Designing a minibinder against TssJ

The binder covers a mixed surface on TssJ, a type VI secretion system lipoprotein from Acetobacteraceae. Target strands present leucine and valine beside arginine and aspartate, a helix offers neighboring phenylalanines, and loops add both hydrophobic and charged side chains.

Target sequence: MRRRSLPALAASLAGPVLAPPSCASRPMPTRLALRVSASDDVNPDGAGMPKPIRVRILQLAGIAALSRASFFALDADPAKVLGTDLLASEDVLLGPGQAVTLEQEAKPGTLYLGVVGAFFAIESARWQAWAPVRPGARNAYVARLGTAAAAITKGET

Starting binder, 64 residues: SKKIYFEATSLFYALYNAAKEKGNEEVVKKSKELYSLFQKNWNNEEKLIKIYEKFVEMFEKLKQ

The predicted pose of the binder on its target:
Amino acid sequence: MRRRSLPALAASLAGPVLAPPSCASRPMPTRLALRVSASDDVNPDGAGMPKPIRVRILQLAGIAALSRASFFALDADPAKVLGTDLLASEDVLLGPGQAVTLEQEAKPGTLYLGVVGAFFAIESARWQAWAPVRPGARNAYVARLGTAAAAITKGET
Amino acid sequence: SKKIYFEATSLFYALYNAAKEKGNEEVVKKSKELYSLFQKNWNNEEKLIKIYEKFVEMFEKLKQ
């Protein structure tokens, strides 16, 4: 039925058409407000000197894959390890005592926020943490990268 | 830029893990030393690029 799908439909895409033919109310966007901070003694190297840390922020549909992941497999190929749980990924670099604020709209289907620290002492580090996301709401968090541990809590500050 | 830092971090872990799986203690130790040097120079992009190239060399040699 090739003729019916031709340019008439394509031409109509020049602007946003009406919002959706749906009569249902639009879902509220999910907002993420995340403060990520590194301690002054973060991520010491083999000589005990604090060093910058790469922090990976993950938007997740579930935490089962993350919870069982090996750090090395996850770091090499996050999409393979996390599969359909992985909705978005973002890296930041924090030096000792630094903090950043990230504010954005979550991908649809995001139910958890994951934090992964690339610690030098990776074999003994608590390198992952996660917290739930409330869909359709503003979610505020504080993520902390310590000496050899990542943590995240819901915050209101 | 921060992109070289992000990529080198993953290359370090790939090298470190591959060396561990092969039982190559020399490469395990050298990779950690090189990564520590990389982190020390995190504000010097020219040095970061040179160290990144050394990671690549070590990884290619380990594969042989």
């Amino acid at each position: 039925m090739r003729r019916r799908s031709l340019p008439a439909l394509a031409a109509s895409l020049a602007g946003p058409v009406l919002a959706p033919p749906s009569c249902a109310s639009r879902p509220m966007p999910t907002r993420l407000a995340l403060r990520v901070s590194a301690s002054d003694d973060v991520n010491p190297d083999g000589a005990g000197m604090p060093k910058p840390i790469r922090v990976r922020i993950l938007q997740l549909a579930g935490i089962a894959a993350l919870s069982r992941a090996s750090f090395f497999a996850l770091d090499a190929d996050p999409a393979k390890v996390l599969g359909t749980d992985l909705l978005a990924s973002e890296d930041v670099l924090l030096g000792p005592g630094q903090a950043v604020t990230l504010e954005q709209e979550a991908k649809p289907g995001t139910l958890y926020l994951g934090v992964v620290g690339a610690f030098f002492a990776i074999e003994s580090a608590r390198w992952q943490a996660w917290a739930p996301v409330r869909p359709g709401a503003r979610n505020a968090y504080v993520a902390r990268l310590g000496t050899a541990a990542a943590a995240i809590t819901k915050g209101e500050t | 830029s921060k992109k070289i830092y992000f990529e080198a971090t993953s290359l370090f872990y790939a090298l470190y893990n591959a060396a561990k799986e092969k039982g190559n203690e020399e490469v395990v130790k050298k990779s950690k030393e090189l990564y520590s040097l990389f982190q020390k120079n995190w504000n010097n992009e020219e040095k970061l690029i040179k160290i990144y190239e050394k990671f690549v060399e070590m990884f290619e040699k380990l594969k042989q």

All structures and outcomes here come from computation, and none was measured in a laboratory. Each trial edits the best design so far, called the template, and is compared with it. The starting binder, which meets the target mainly through its first and second helices, is the initial template.

What do Tyr5Pro and Lys32Ala do to the binder?

Prediction: They are predicted to diminish binding greatly. In the template, Tyr5 rests against target Leu93 and Lys32 against target Phe120. The variant cannot be placed reliably. Proline may distort the first helix, and alanine has little reach. The template stays.

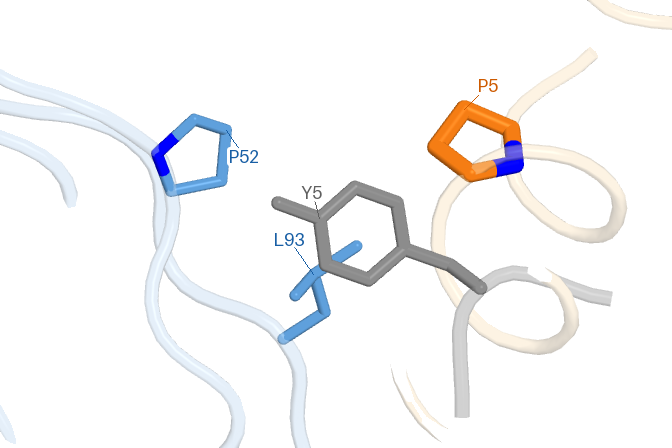
Tyr5Pro near target Pro52 and Leu93, with the old side chain gray, the new one orange and target residues blue. In every panel, a dashed line is a polar contact in that particular model; the description keeps to bonds found in a majority of the models.

How does the design fare with Phe6Val and Tyr13Met?

Prediction: It is a far poorer predicted binder and is set aside. Phe6 lies across target Arg54, Asp91, Val92 and Leu93, while Tyr13 nestles among target Phe71, Phe72, Ala118 and Ile122. No dependable binding position emerges, suggesting that one or both rings anchor the first helix.

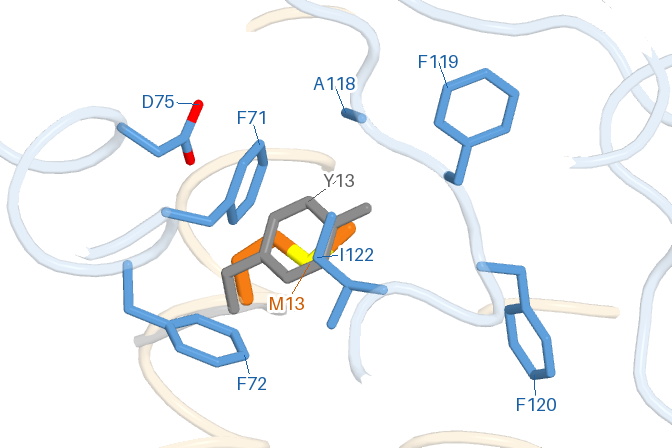
Tyr13Met with target Phe71, Phe72, Ala118 and Ile122.

What follows from Tyr5Phe and Asn17Met?

Prediction: The pair is predicted to diminish binding, so the template stands. Both first-helix positions keep their target partners, Leu93 for residue 5 and Phe72 for residue 17. The contacts do not explain the decline.

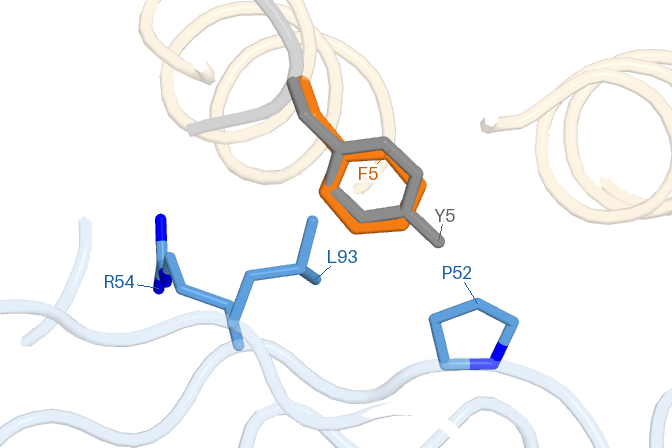
Tyr5Phe beside target Pro52, Arg54 and Leu93.

What happens with Ser10Arg and Tyr16Ile?

Prediction: This is a much poorer predicted binder, and neither edit is kept. Ser10 hydrogen-bonds to target Arg54 and Asp75, whereas arginine hardly engages them, perhaps because it is long and shares Arg54's charge. Ile16 still meets target Phe72 but loses tyrosine's packing and hydrogen bond with target Glu123. Binder Phe6 also loses its backbone hydrogen bond to Arg54.

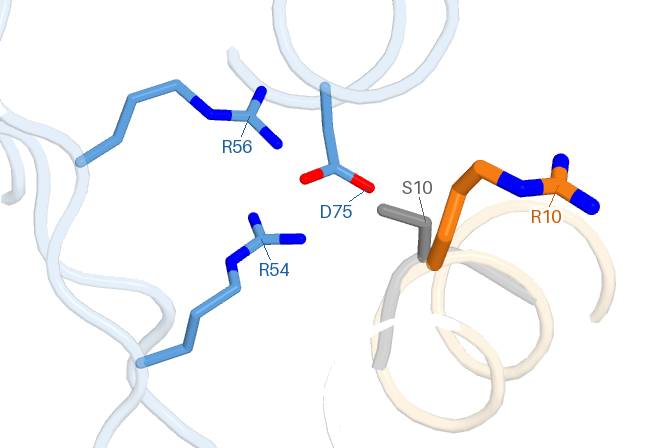
Ser10Arg with target Arg54, Arg56 and Asp75.

What is the effect of Tyr16Glu and Trp42Leu?

Prediction: They are predicted to diminish binding sharply and are dropped. Trp42, in a binder loop, covers target Pro52 and Leu93. The variant's placement is uncertain, but leucine may cover less of that patch, and Glu16 may repel target Glu123.

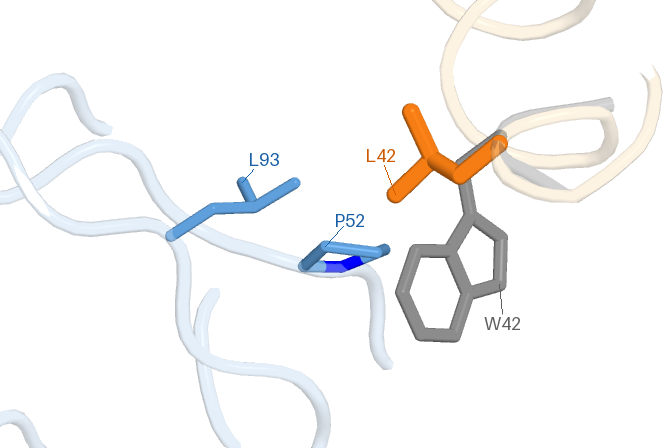
Trp42Leu overlaid on the template's pose, near target Pro52 and Leu93.

How do Ser10Asn and Gln39Trp compare with the template?

Prediction: They make a poorer predicted binder and are not retained. On the second helix, Trp39 extends glutamine's contact with target Lys51 to Pro52 and Leu93. Asn10 hydrogen-bonds to target Asp75 but no longer to Arg54. Binder Phe6 loses its backbone bond to Arg54, and binder Lys2 and Tyr16 stop packing against target Leu93 and Glu123, respectively. The losses seem to outweigh the local gain.

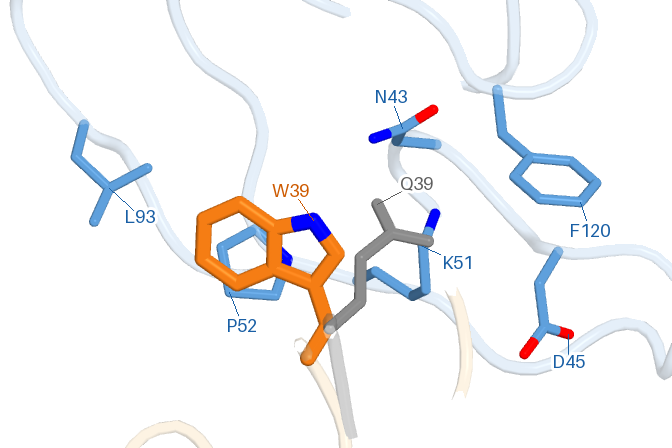
Gln39Trp with target Lys51, Pro52 and Leu93.

What comes of Thr9Val and Lys40Asn?

Prediction: Predicted binding is essentially unchanged, and the template stays. Valine, similar in shape to threonine, still leans on target Arg54. Asn40 hydrogen-bonds to target Lys51, which Lys40 only grazes, but binder Ser36 loses its hydrogen bond to target Asp45. These changes may cancel.

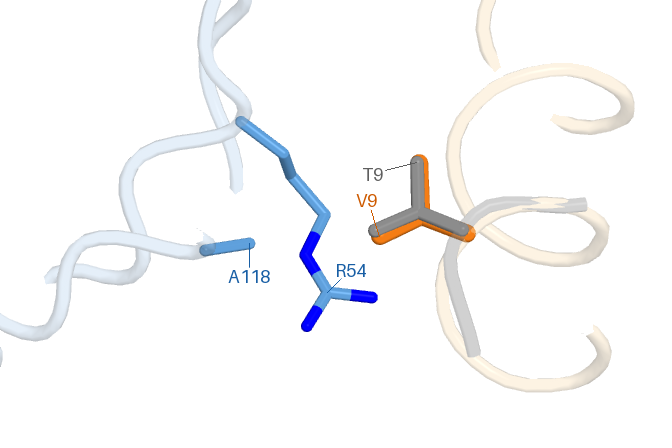
Thr9Val beside target Arg54 and Ala118.

What do Tyr5Leu, Phe6Tyr and Gln39Arg do together?

Prediction: They are predicted to diminish binding greatly and are discarded. No trustworthy complex emerges. Leu5 removes a ring beside target Leu93, Tyr6 adds a hydroxyl against the target strands, and Arg39 brings positive charge toward target Lys51. Any of these could contribute.

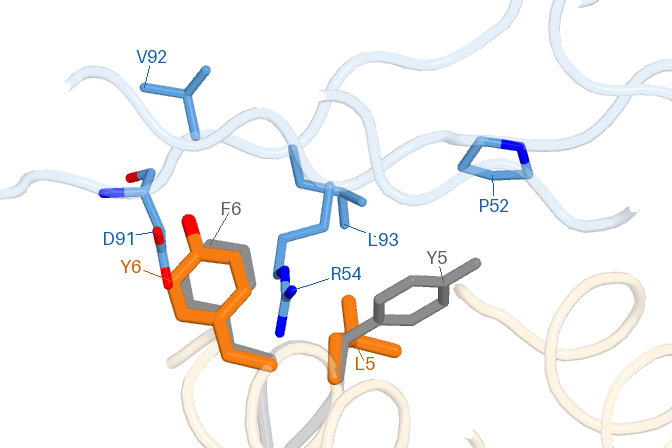
Phe6Tyr and Tyr5Leu overlaid on the template's pose, with target Arg54, Asp91, Val92 and Leu93.

How does the binder respond to Tyr13Phe and Lys20Gln?

Prediction: It becomes a poorer predicted binder, so the template holds. Phe13 keeps the ring contacts but lacks the hydroxyl that bonds to the backbone of target Ala118 and Phe119. Gln20 gives up lysine's salt bridge to target Glu123, and binder Tyr16 loses its hydrogen bond there too. This trial cannot separate the edits' effects.

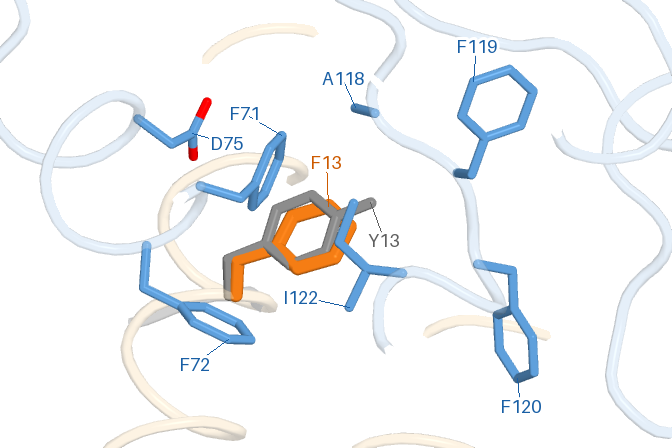
Tyr13Phe with target Phe71, Phe72, Ala118, Phe119 and Ile122.

What changes with Asn17Ala and Phe59Leu?

Prediction: The edits are predicted to diminish binding and are left behind. Ala17 still touches target Phe72, and position 59, on the third helix, has no lasting target contact before or after. Binder Tyr5 even gains a hydrogen bond to the backbone of target Pro52, so the contacts leave this result unexplained.

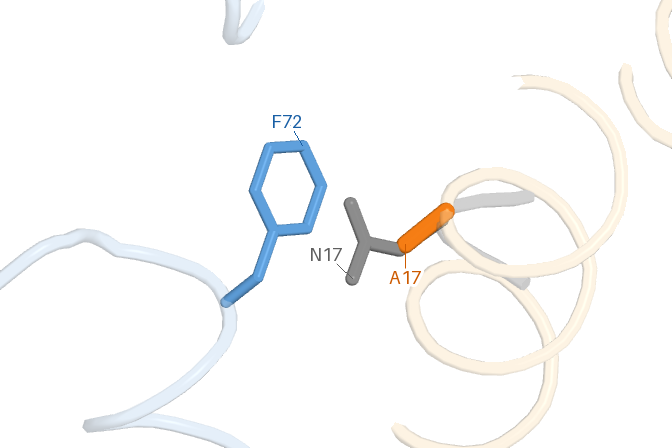
Asn17Ala beside target Phe72.

What results from Tyr13His, Asn17Gln and Tyr35Glu?

Prediction: The variant is a far poorer predicted binder and is not adopted. In the template, Tyr13 and Asn17 meet target Phe72, and Tyr35 lies against target Phe120. The variant has no reliable placement, possibly because a smaller polar ring and a carboxylate suit these hydrophobic surfaces poorly.

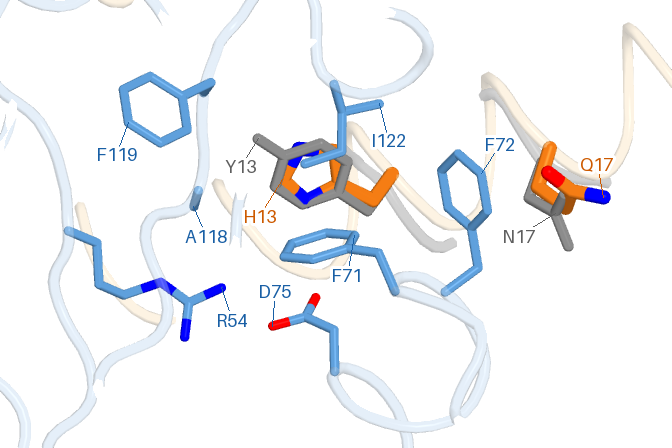
Tyr13His and Asn17Gln with target Phe71, Phe72, Ala118 and Ile122.

What happens with Lys2Asn and Lys32Arg?

Prediction: They are predicted to boost binding, and both enter the template. Asn2 maintains the contact with target Leu93. Arg32 lies against target Phe120 as lysine does and adds a hydrogen bond to its backbone. That bond is a plausible source of the gain, though neither edit is tested alone.

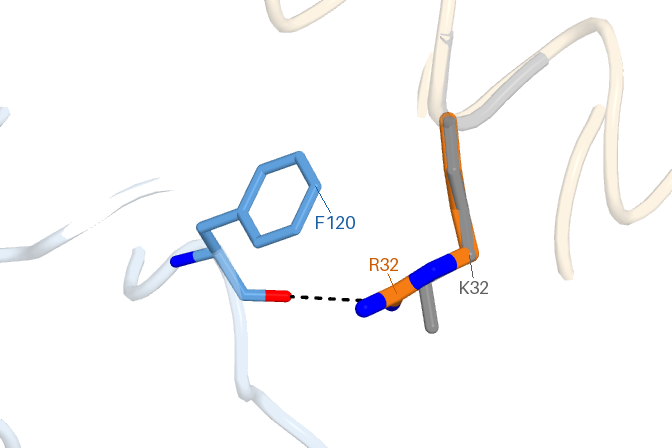
Lys32Arg beside target Phe120.

How does the design fare with Phe6Arg and Ser36Glu?

Prediction: It is a much poorer predicted binder, leaving the template unchanged. Arg6 forms a salt bridge with target Asp91 but surrenders the ring's packing against target Arg54, Val92 and Leu93, and binder Asn2 also leaves Leu93. Glu36 bonds to the backbone of target Gly46, yet replaces serine's hydrogen bond to target Asp45 with a close approach of negative charges. Lost packing and repulsion probably outweigh the new bonds.

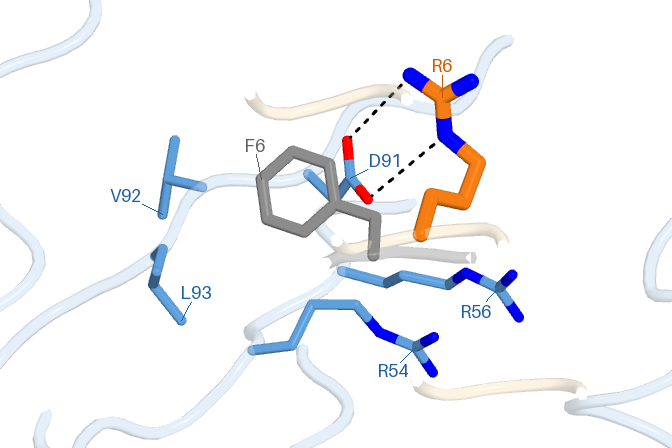
Phe6Arg with target Arg54, Asp91, Val92 and Leu93.

What is the effect of Tyr5Ile, Lys20Tyr and Arg32His?

Prediction: They are predicted to diminish binding severely and are dropped. The template residues contact target Leu93, Glu123 and Phe120, respectively, while the variant's contacts are uncertain. Tyrosine cannot form the salt bridge to Glu123, and the shorter isoleucine and histidine may fall short of their partners.

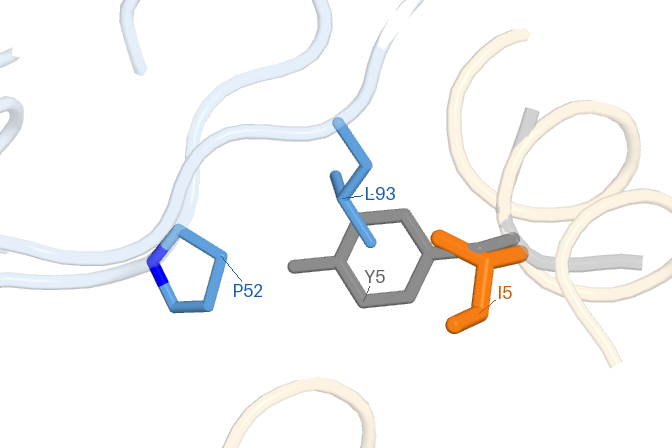
Tyr5Ile near target Pro52 and Leu93.

What follows from Tyr13Asn, Lys20Val and Arg32Tyr?

Prediction: The result is a far poorer predicted binder, so the template remains. The edits remove the ring beside target Phe71 and Phe72, the charge facing target Glu123, and the arginine bonded to target Phe120. Together these losses may explain why no convincing complex appears.

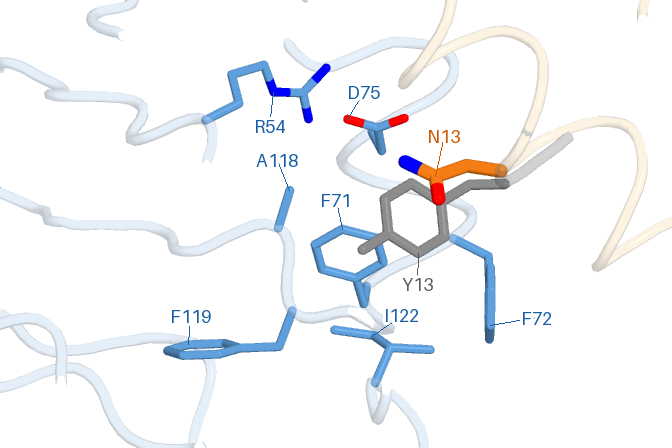
Tyr13Asn overlaid on the template's pose, with target Phe71, Phe72, Ala118 and Ile122.

What comes of Phe6Gln and Tyr35Met?

Prediction: The pair is predicted to diminish binding greatly and is not kept. Met35 preserves the contact with target Phe120. Gln6 touches target Arg54 and Asp91 but loses Val92, Leu93 and the backbone bond to Arg54. Binder Asn2 parts from Leu93, and binder Ser36 loses its bond to target Asp45. The target strands again appear to prefer phenylalanine at binder position 6.

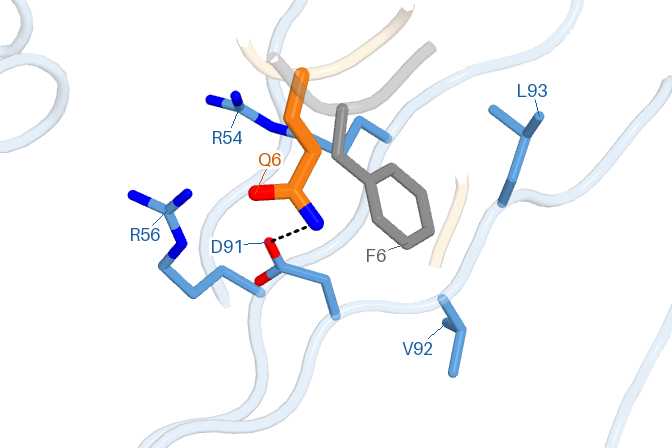
Phe6Gln with target Arg54, Asp91, Val92 and Leu93.

What do Tyr13Phe, Lys40Asp and Ile49Lys do together?

Prediction: They give a better predicted binder, which becomes the template. Phe13 retains tyrosine's packing without its hydrogen bonds. Asp40 forms a salt bridge with target Lys51, which lysine scarcely reaches, while position 49 on the third helix makes no consistent target contact either way. Binder Ser36 and Trp42 gain packing against target Asp45 and Gly95, respectively. The charge reversal at 40 may drive the gain, though it is not isolated. Since Phe13 is tolerated here, its earlier setback may owe more to Lys20Gln.

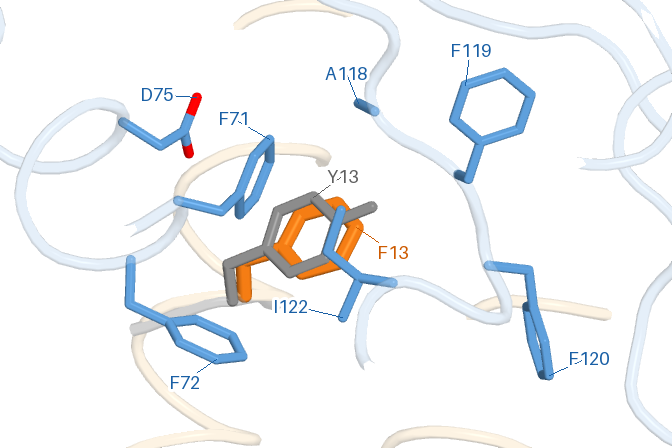
Tyr13Phe among target Phe71, Phe72, Ala118, Phe119 and Ile122.

How does the binder respond to Tyr5Trp and Lys20Met?

Prediction: The edits are predicted to diminish binding, and the template stays. Trp5 reaches target Pro52 as well as Leu93, but Met20 loses lysine's packing and salt bridge with target Glu123. The larger ring apparently does not make up for the missing charge pair.

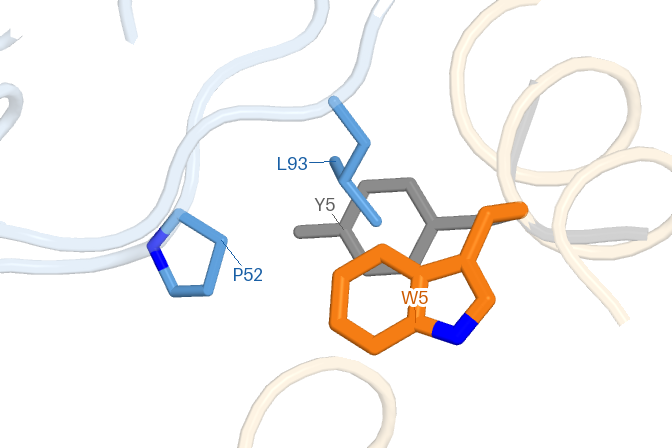
Tyr5Trp beside target Pro52 and Leu93.

The best design overall carries Lys2Asn, Tyr13Phe, Lys32Arg, Lys40Asp and Ile49Lys. It is a far better predicted binder than the starting design, and its interface is modelled with confidence.

Final sequence: SNKIYFEATSLFFALYNAAKEKGNEEVVKKSRELYSLFQDNWNNEEKLKKIYEKFVEMFEKLKQ

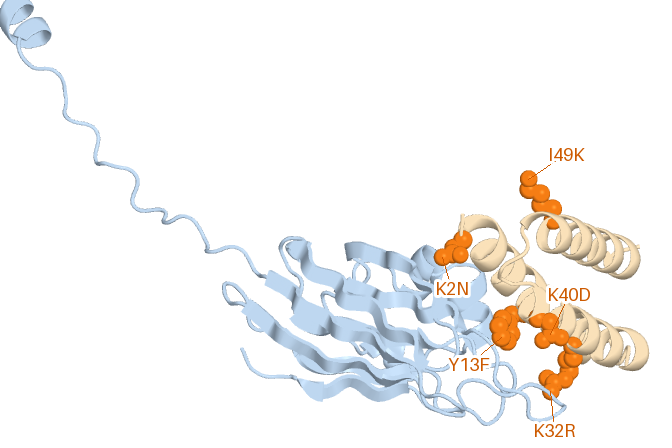
The whole final complex, with the target pale blue, the binder pale orange and side chains that differ from the start as orange spheres.

On the binder's first helix, the predictions favor phenylalanine at 6 against the target strands, and phenylalanine or tyrosine at 13 beside target Phe71 and Phe72. They also favor a small hydrogen-bonding serine at 10 for target Arg54 and Asp75, with Tyr16 and a positive Lys20 facing target Glu123.

On the second helix, they favor Arg32 and Tyr35 against target Phe120, although the final model shows arginine's packing without its hydrogen bond. Neutral Ser36 suits target Asp45, and negative Asp40 complements target Lys51. Nearby, binder Tyr5 and Trp42 cover target Leu93.

The predictions disfavor proline within the first helix, small or polar replacements for the interface rings, like charges near target Asp45, Arg54 or Glu123, and loss of the charge at binder position 20. Because every trial combines edits, these preferences for individual positions remain inferences.